# A helical minibinder and its Algoriphagus target, one side chain at a time

We start with a 94-residue helical minibinder lying against the β-strands of its target, a DUF5640 domain-containing protein from Algoriphagus. Every structure and effect here comes from a model's prediction of the interface, not from measurement.

The target, possibly one domain of the full protein: MNFKKIAMLCFVLLMAGMTAYAQSDITGKWAATLAGPQGEMELIFNYKVDKGIVTGTIGSQMGEIALKNGKIEGEKFSYDFAFQNMTFKHNGEQISENEIVVKSERGEMKLTRVKE

The starting binder: MSNREKIIADLKQILVYVEDFKKAKSNEAVVAAAFMMQRLLNRIKKYAEEGDDELIKIYNEVVVAPGNDSTAEEDDKELKKFEKRVRKALKKLQ

Predicted structure:
């Protein structure tokens, strides 16, 4: 086994671990473009993290709906989106500086960071 | 348009998004439909508060507060109940 290849692998694994820690901060504005029966729709997710608590909104210029029960541990987080007597549970993971994947019972969606 | 007429228009638009929700094949489509319906409900609330007690009462008959966690199967039943409340409200207003 080549010592240079082992060192290279260890460095890659170390960098991956450091990147995972650095990507715990989802604070900011994120967008998802969704295809629906009536055409494309853009949703804006505003997340704020404070001491493991996630707060935020899903919205547009015309209004925002608050998220609830938001929490984060490491690179994974969760929150609820509520509508009437329905609660849509969401589990998210930041996979890169500018990408989050959010999953629920009905599938997943990709959020892209909105740069100011 | 009067506040009554504005509420009627928004309730009719909610019924369009109810159909989108029923036809949704993905989480994104469900979330989008629910978000749009919630925006319309928020606007209806504003119109009712600017109007009178009849409109406020009708708004309160349409909405419920989220109470429990739900599954996708339970959501389908709750959506049908919500649709019935919207249609009942339209019948009272028209």
């Amino acid at each position: 086994m080549n010592f240079k290849k082992i060192a290279m692998l260890c460095f890659v694994l170390l960098m991956a671990g450091m990147t995972a820690y650095a990507q715990s901060d989802i604070t900011g504005k994120w967008a998802a473009t969704l295809a629906g029966p009536q055409g494309e729709m853009e949703l804006i997710f505003n997340y704020k993290v404070d001491k493991g608590i996630v707060t935020g909104t899903i919205g547009s210029q015309m209004g925002e709906i608050a998220l609830k029960n938001g929490k984060i541990e490491g690179e994974k987080f969760s929150y609820d989106f509520a509508f009437q007597n329905m609660t849509f549970k969401h589990n998210g993971e930041q996979i890169s500086e500018n990408e989050i994947v959010v999953k629920s019972e009905r599938g997943e969606m990709k959020l892209t960071r909105v740069k100011e | 348009m009067s506040n009554r007429e504005k509420i009627i228009a928004d309730l009719k638009q909610i019924l369009v998004y109810v159909e989108d929700f029923k036809k949704a094949k993905s989480n994104e489509a469900v979330v989008a439909a629910a978000f749009m319906m919630q925006r319309l409900l928020n606007r209806i609330k504003k119109y009712a508060e600017e109007g009178d007690d009849e409109l406020i009462k009708i708004y309160n008959e349409v909405v419920v507060a989220p109470g429990n966690d739900s599954t996708a199967e339970e959501d389908d039943k709750e959506l049908k109940k919500f649709e019935k409340r919207v249609r009942k409200a339209l019948k009272k207003l028209q």

Helix 2 of the binder makes most of the contact. Its Val30 rests on target Phe88 and Arg106, and its Phe35 covers target Leu43, Ile58, Gly59 and Ile65. Helix 4 runs alongside, meeting the target from Phe83 to Met86. This design is our current lead as we begin.

## 1. Arg39Tyr

Our first mutation, Arg39Tyr in helix 2, is expected to enhance affinity, and we carry it forward. Both side chains lie against target Met62. An aromatic ring is plausibly a better partner for nonpolar methionine than a flexible, charged arginine.

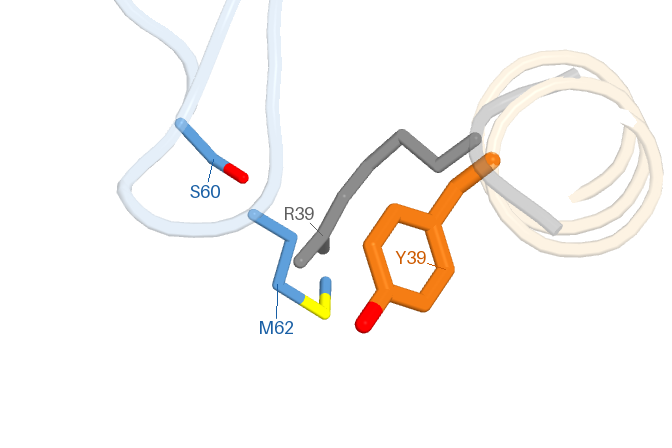
Arg39Tyr beside target Ser60 and Met62, with the old side chain gray, the new one orange and target residues blue. Only one of the repeated predictions is pictured each time, with dashes for its possible hydrogen bonds; only those that persist from model to model count as bonds in the text.

## 2. Phe35Lys

Phe35Lys, one turn away, brings a large predicted loss. In the current lead, phenylalanine covers a patch that includes target Leu43, Gly59 and Ile65. With lysine, the model cannot place the binder reliably, probably because burying a charge on this greasy surface is costly.

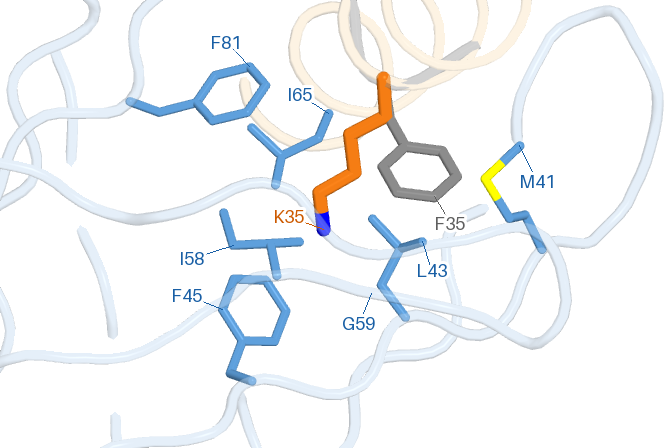
Phe35Lys, laid onto the earlier pose, near target Leu43, Ile58 and Ile65.

## 3. Phe82Ile

Over in helix 4, Phe82Ile is predicted to be deleterious. Either residue touches target Phe83 and Gln84, but elsewhere binder Val30 loses contact with target Phe88. The broad ring may help seat the binder in a way that isoleucine cannot.

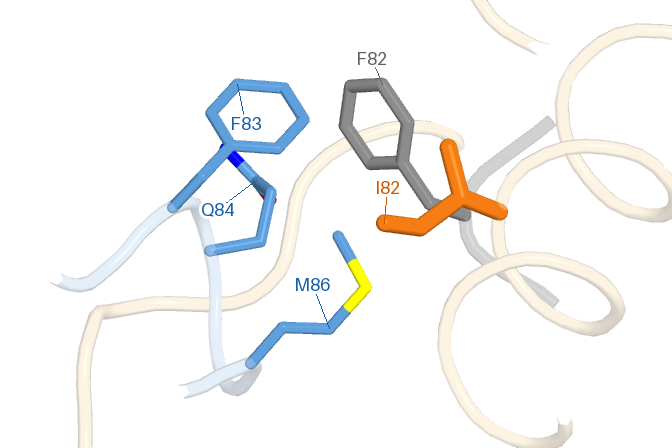
Phe82Ile with target Phe83, Gln84 and Met86.

## 4. Leu79Trp

Leu79Trp, also in helix 4, is expected to reduce affinity. Leucine touches target Met86, while tryptophan reaches both that residue and target Phe88. The added contact does not explain the loss, though the bulky ring may fit awkwardly.

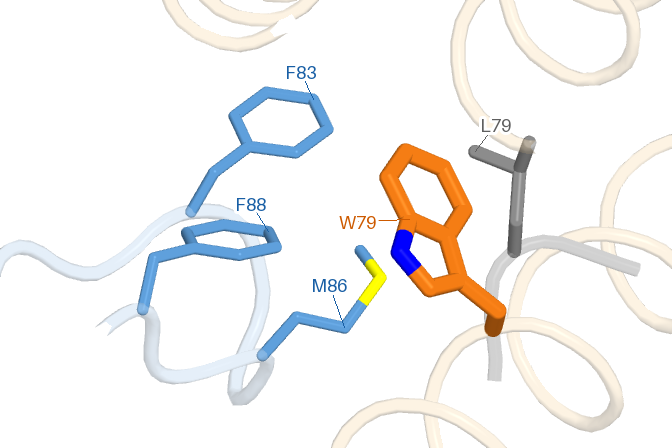
Leu79Trp with target Phe83, Met86 and Phe88.

## 5. Arg85Glu

With Arg85Glu, further along helix 4, the design is expected to be a weaker binder. Arginine hydrogen-bonds to target Gln84, whereas glutamate finds no lasting partner. It is shorter and cannot donate that bond, which likely accounts for the result.

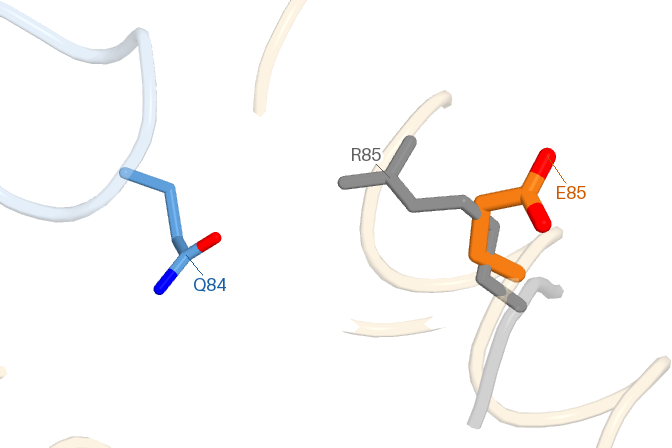
Arg85Glu and target Gln84.

## 6. Asp75Gln

Asp75Gln in helix 4 gives a large predicted gain and joins the current lead. Aspartate forms a salt bridge with target Arg106. Glutamine holds that arginine through a hydrogen bond, makes another to the backbone of target Thr87, and lies against target Met86 and Phe88.

Binder Ala72 also gains contacts with target Glu105 and Arg106, and binder Asp20 with target Gln38. A longer side chain that both donates and accepts hydrogen bonds seems able to link the target's strand and loop.

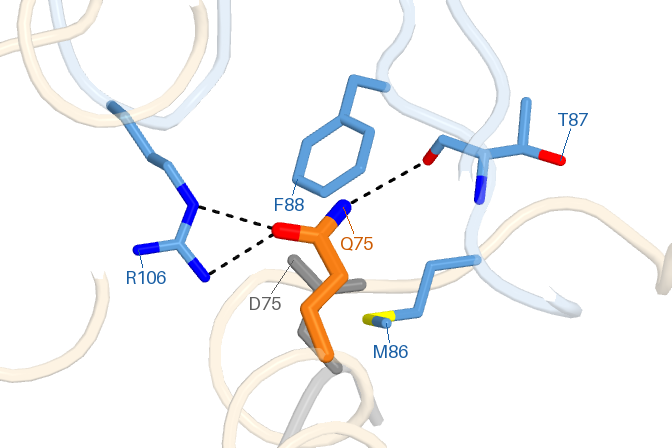
Asp75Gln among target Met86, Thr87, Phe88 and Arg106.

## 7. Asp69Ala

Asp69Ala, in the loop before helix 4, makes the design less likely to bind, by the model. Aspartate pairs with target Lys89, although it sits near the like charge of target Asp80. Alanine gives up that salt bridge, touches target Met86 and forms backbone hydrogen bonds with target Asn85 and Thr87. Meanwhile, binder Asn68 and Ser70 lose their bonds to that threonine. The new arrangement apparently fails to repay what is lost.

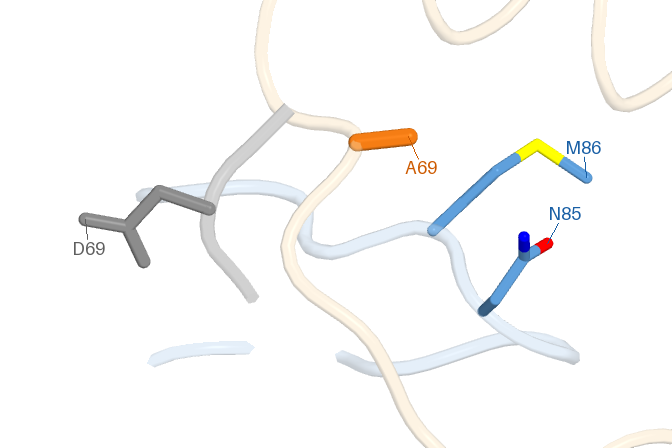
Asp69Ala near target Asn85 and Met86, with the old binder laid onto the new pose.

## 8. Ala72Tyr

Ala72Tyr, at the start of helix 4, is expected to reduce affinity sharply. Alanine nestles against target Glu105 and Arg106, with backbone hydrogen bonding to both. Tyrosine lies along target Thr87, Phe88 and Lys89 instead, and binder Gln75 loses its bond to target Arg106. The ring is probably too large for the close approach that alanine allows.

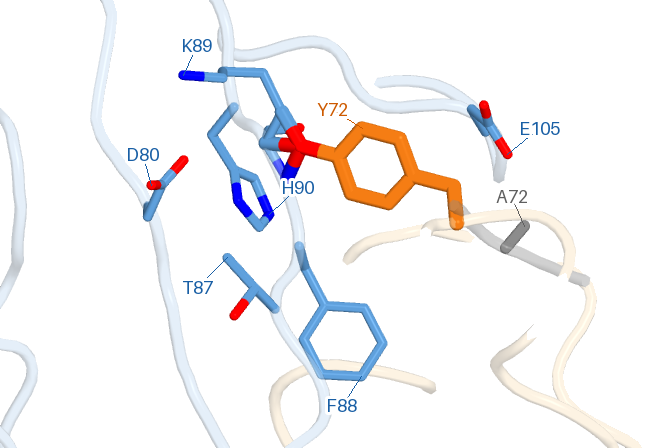
Ala72Tyr near target Thr87, Phe88, Lys89 and Glu105, with the old binder laid onto the new pose.

## 9. Ala32Tyr

The same substitution in helix 2, Ala32Tyr, is predicted to be beneficial, and we keep it. Alanine reaches only target Leu34 and Met41. Tyrosine retains both and spreads over target Ala35, Gly36, Gly39 and Glu40. Here there appears to be open surface for a ring to cover.

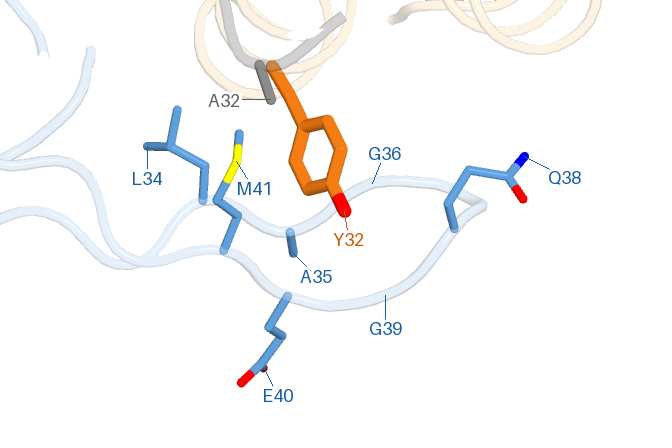
Ala32Tyr with target Leu34, Ala35, Gly36, Glu40 and Met41.

## 10. Ser70Thr

Back in the binder's loop, Ser70Thr is predicted to be neutral, so serine stays. Both residues hydrogen-bond to the backbone of target Thr87, and the extra methyl group seems to add little.

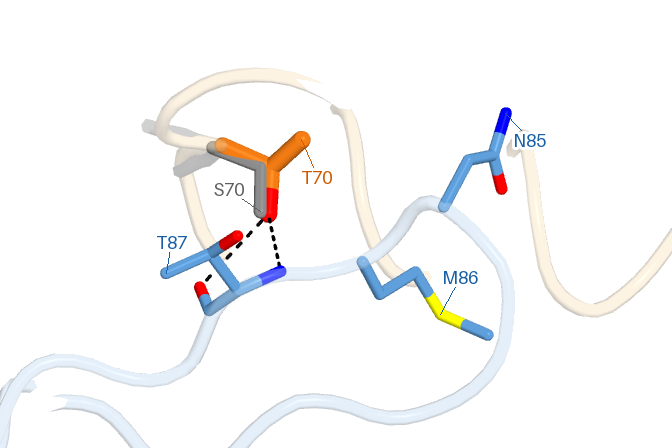
Ser70Thr beside target Asn85, Met86 and Thr87.

## 11. Val30Gly

Val30Gly in helix 2 is expected to make a much weaker binder. Valine sits against target Phe88 and Arg106, while glycine only grazes the arginine. Binder Val16 and Asp20 also lose touch with target Gln38. Removing the side chain probably leaves a gap, and glycine may loosen the helix too.

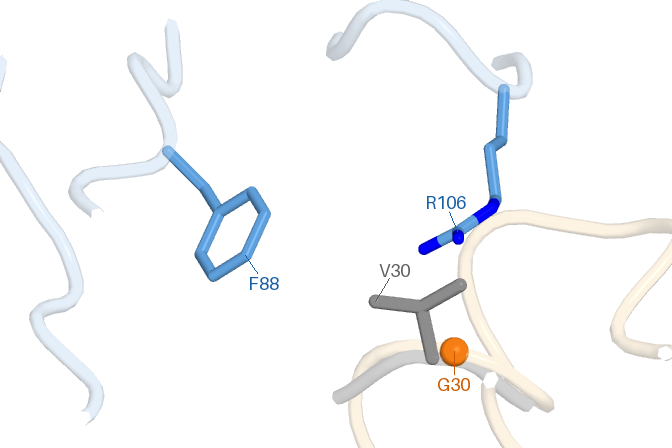
Val30Gly with target Phe88 and Arg106.

## 12. Phe35Val

Phe35Val, in the same helix, is expected to enhance affinity and enters the current lead. Valine keeps the contacts with target Ile58, Gly59 and Ile65 but gives up target Met41, Leu43 and Ser60. Binder Val31 and Tyr32 now reach that leucine. Taken with the lysine trial, this suggests that the position needs a nonpolar residue, and that a compact one lets its neighbours settle closer.

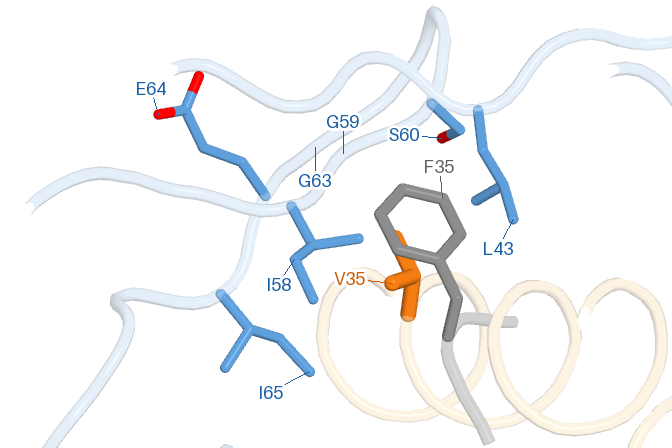
Phe35Val among target Leu43, Ile58, Gly59 and Ile65.

## 13. Asp69Arg

Reversing a loop charge with Asp69Arg leaves predicted affinity about the same, and aspartate stays. Like alanine, arginine loses the salt bridge to target Lys89 and makes backbone bonds with target Asn85 and Thr87, so that bridge appears replaceable. Arginine also rests on target Asn85 and Met86, and binder Ser70 gains packing against target Thr87 and Lys89, which may make up the difference.

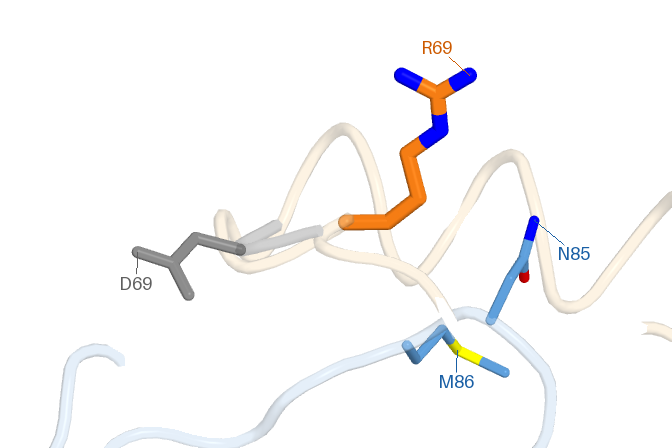
Asp69Arg near target Asn85 and Met86, with the old binder laid onto the new pose.

## 14. Tyr32Ile

Tyr32Ile in helix 2 gives a predicted loss. In the current lead, tyrosine touches target Leu34, Met41, Leu43 and Ser60, and isoleucine keeps all but the serine. Since alanine also does less well than tyrosine, the reach of the ring seems to matter.

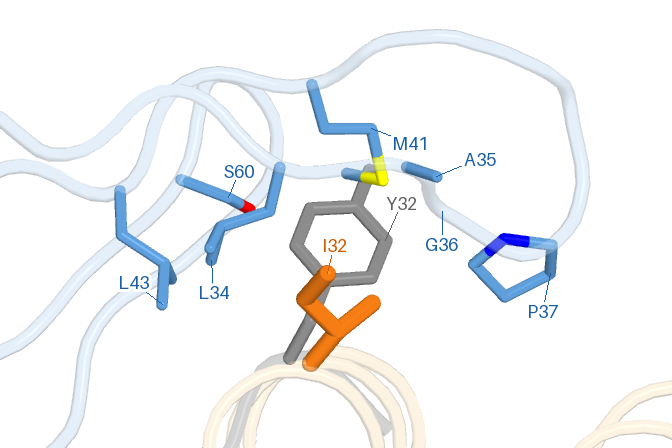
Tyr32Ile with target Leu34, Met41, Leu43 and Ser60.

## 15. Thr71Lys

The loop mutation Thr71Lys is predicted to be deleterious. Either residue only brushes target Glu105, so direct contacts tell us little. However, binder Ser70 loses its bond to target Thr87, and binder Ala72 its packing against target Glu105. Threonine often caps the start of a helix, and may help hold this junction in shape.

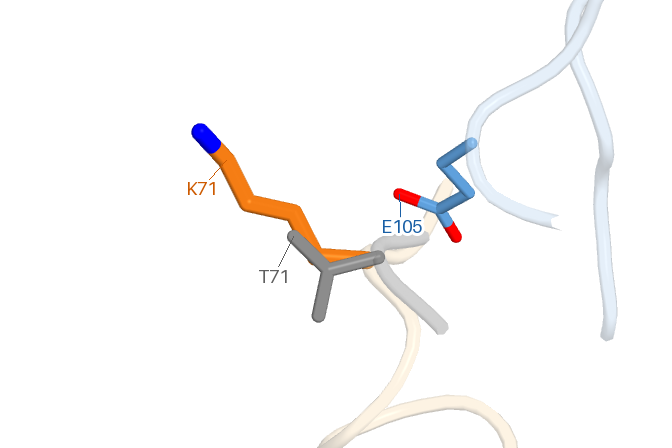
Thr71Lys and target Glu105.

## 16. Gln75Tyr

Gln75Tyr in helix 4 is expected to reduce affinity. Tyrosine preserves the packing against target Met86 and Phe88 and the bond to the backbone of target Thr87, but loses the bond to target Arg106. Of the residues tried here, only glutamine engages both strand and loop, which may be its advantage.

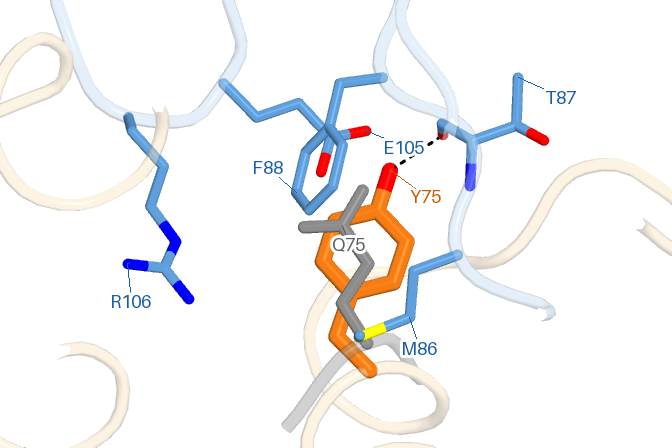
Gln75Tyr among target Met86, Thr87, Phe88 and Arg106.

## What this target wants from a binder

The best design overall carries Arg39Tyr, Asp75Gln, Ala32Tyr and Phe35Val, and is expected to be a much stronger binder than the start, with a confidently modelled interface.

Its sequence: MSNREKIIADLKQILVYVEDFKKAKSNEAVVYAAVMMQYLLNRIKKYAEEGDDELIKIYNEVVVAPGNDSTAEEQDKELKKFEKRVRKALKKLQ

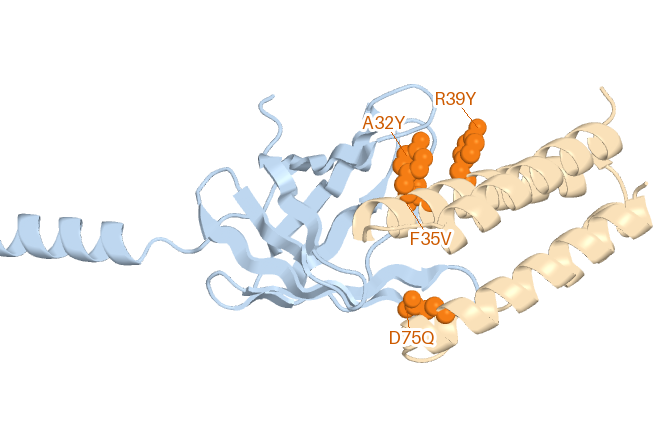
The final complex, with the target pale blue, the binder pale orange and side chains that differ from the start as orange spheres.

Along the binder's helix 2, the predictions favor a largely nonpolar face, sized to each site. That means Val30 against target Phe88, a compact Val35 against target Ile58 and Ile65, and tyrosines at positions 32 and 39 against target Met41 and Met62, respectively.

In helix 4 and the loop before it, they favor well-placed hydrogen bonds and a close fit. Binder Gln75 links target Thr87 and Arg106, and a small Ala72 sits against the target's loop. Binder Phe82 supplies a ring beside target Phe83, and binder Arg85 reaches target Gln84. The binder's loop accepts aspartate or arginine at 69, and serine or threonine at 70.

Above all, the predictions argue against lysine at binder position 35, glycine at 30 and a bulky ring at 72. They also disfavor large aromatics at 75 and 79, isoleucine in place of the rings at 32 and 82, alanine at 69, lysine at 71 and glutamate at 85.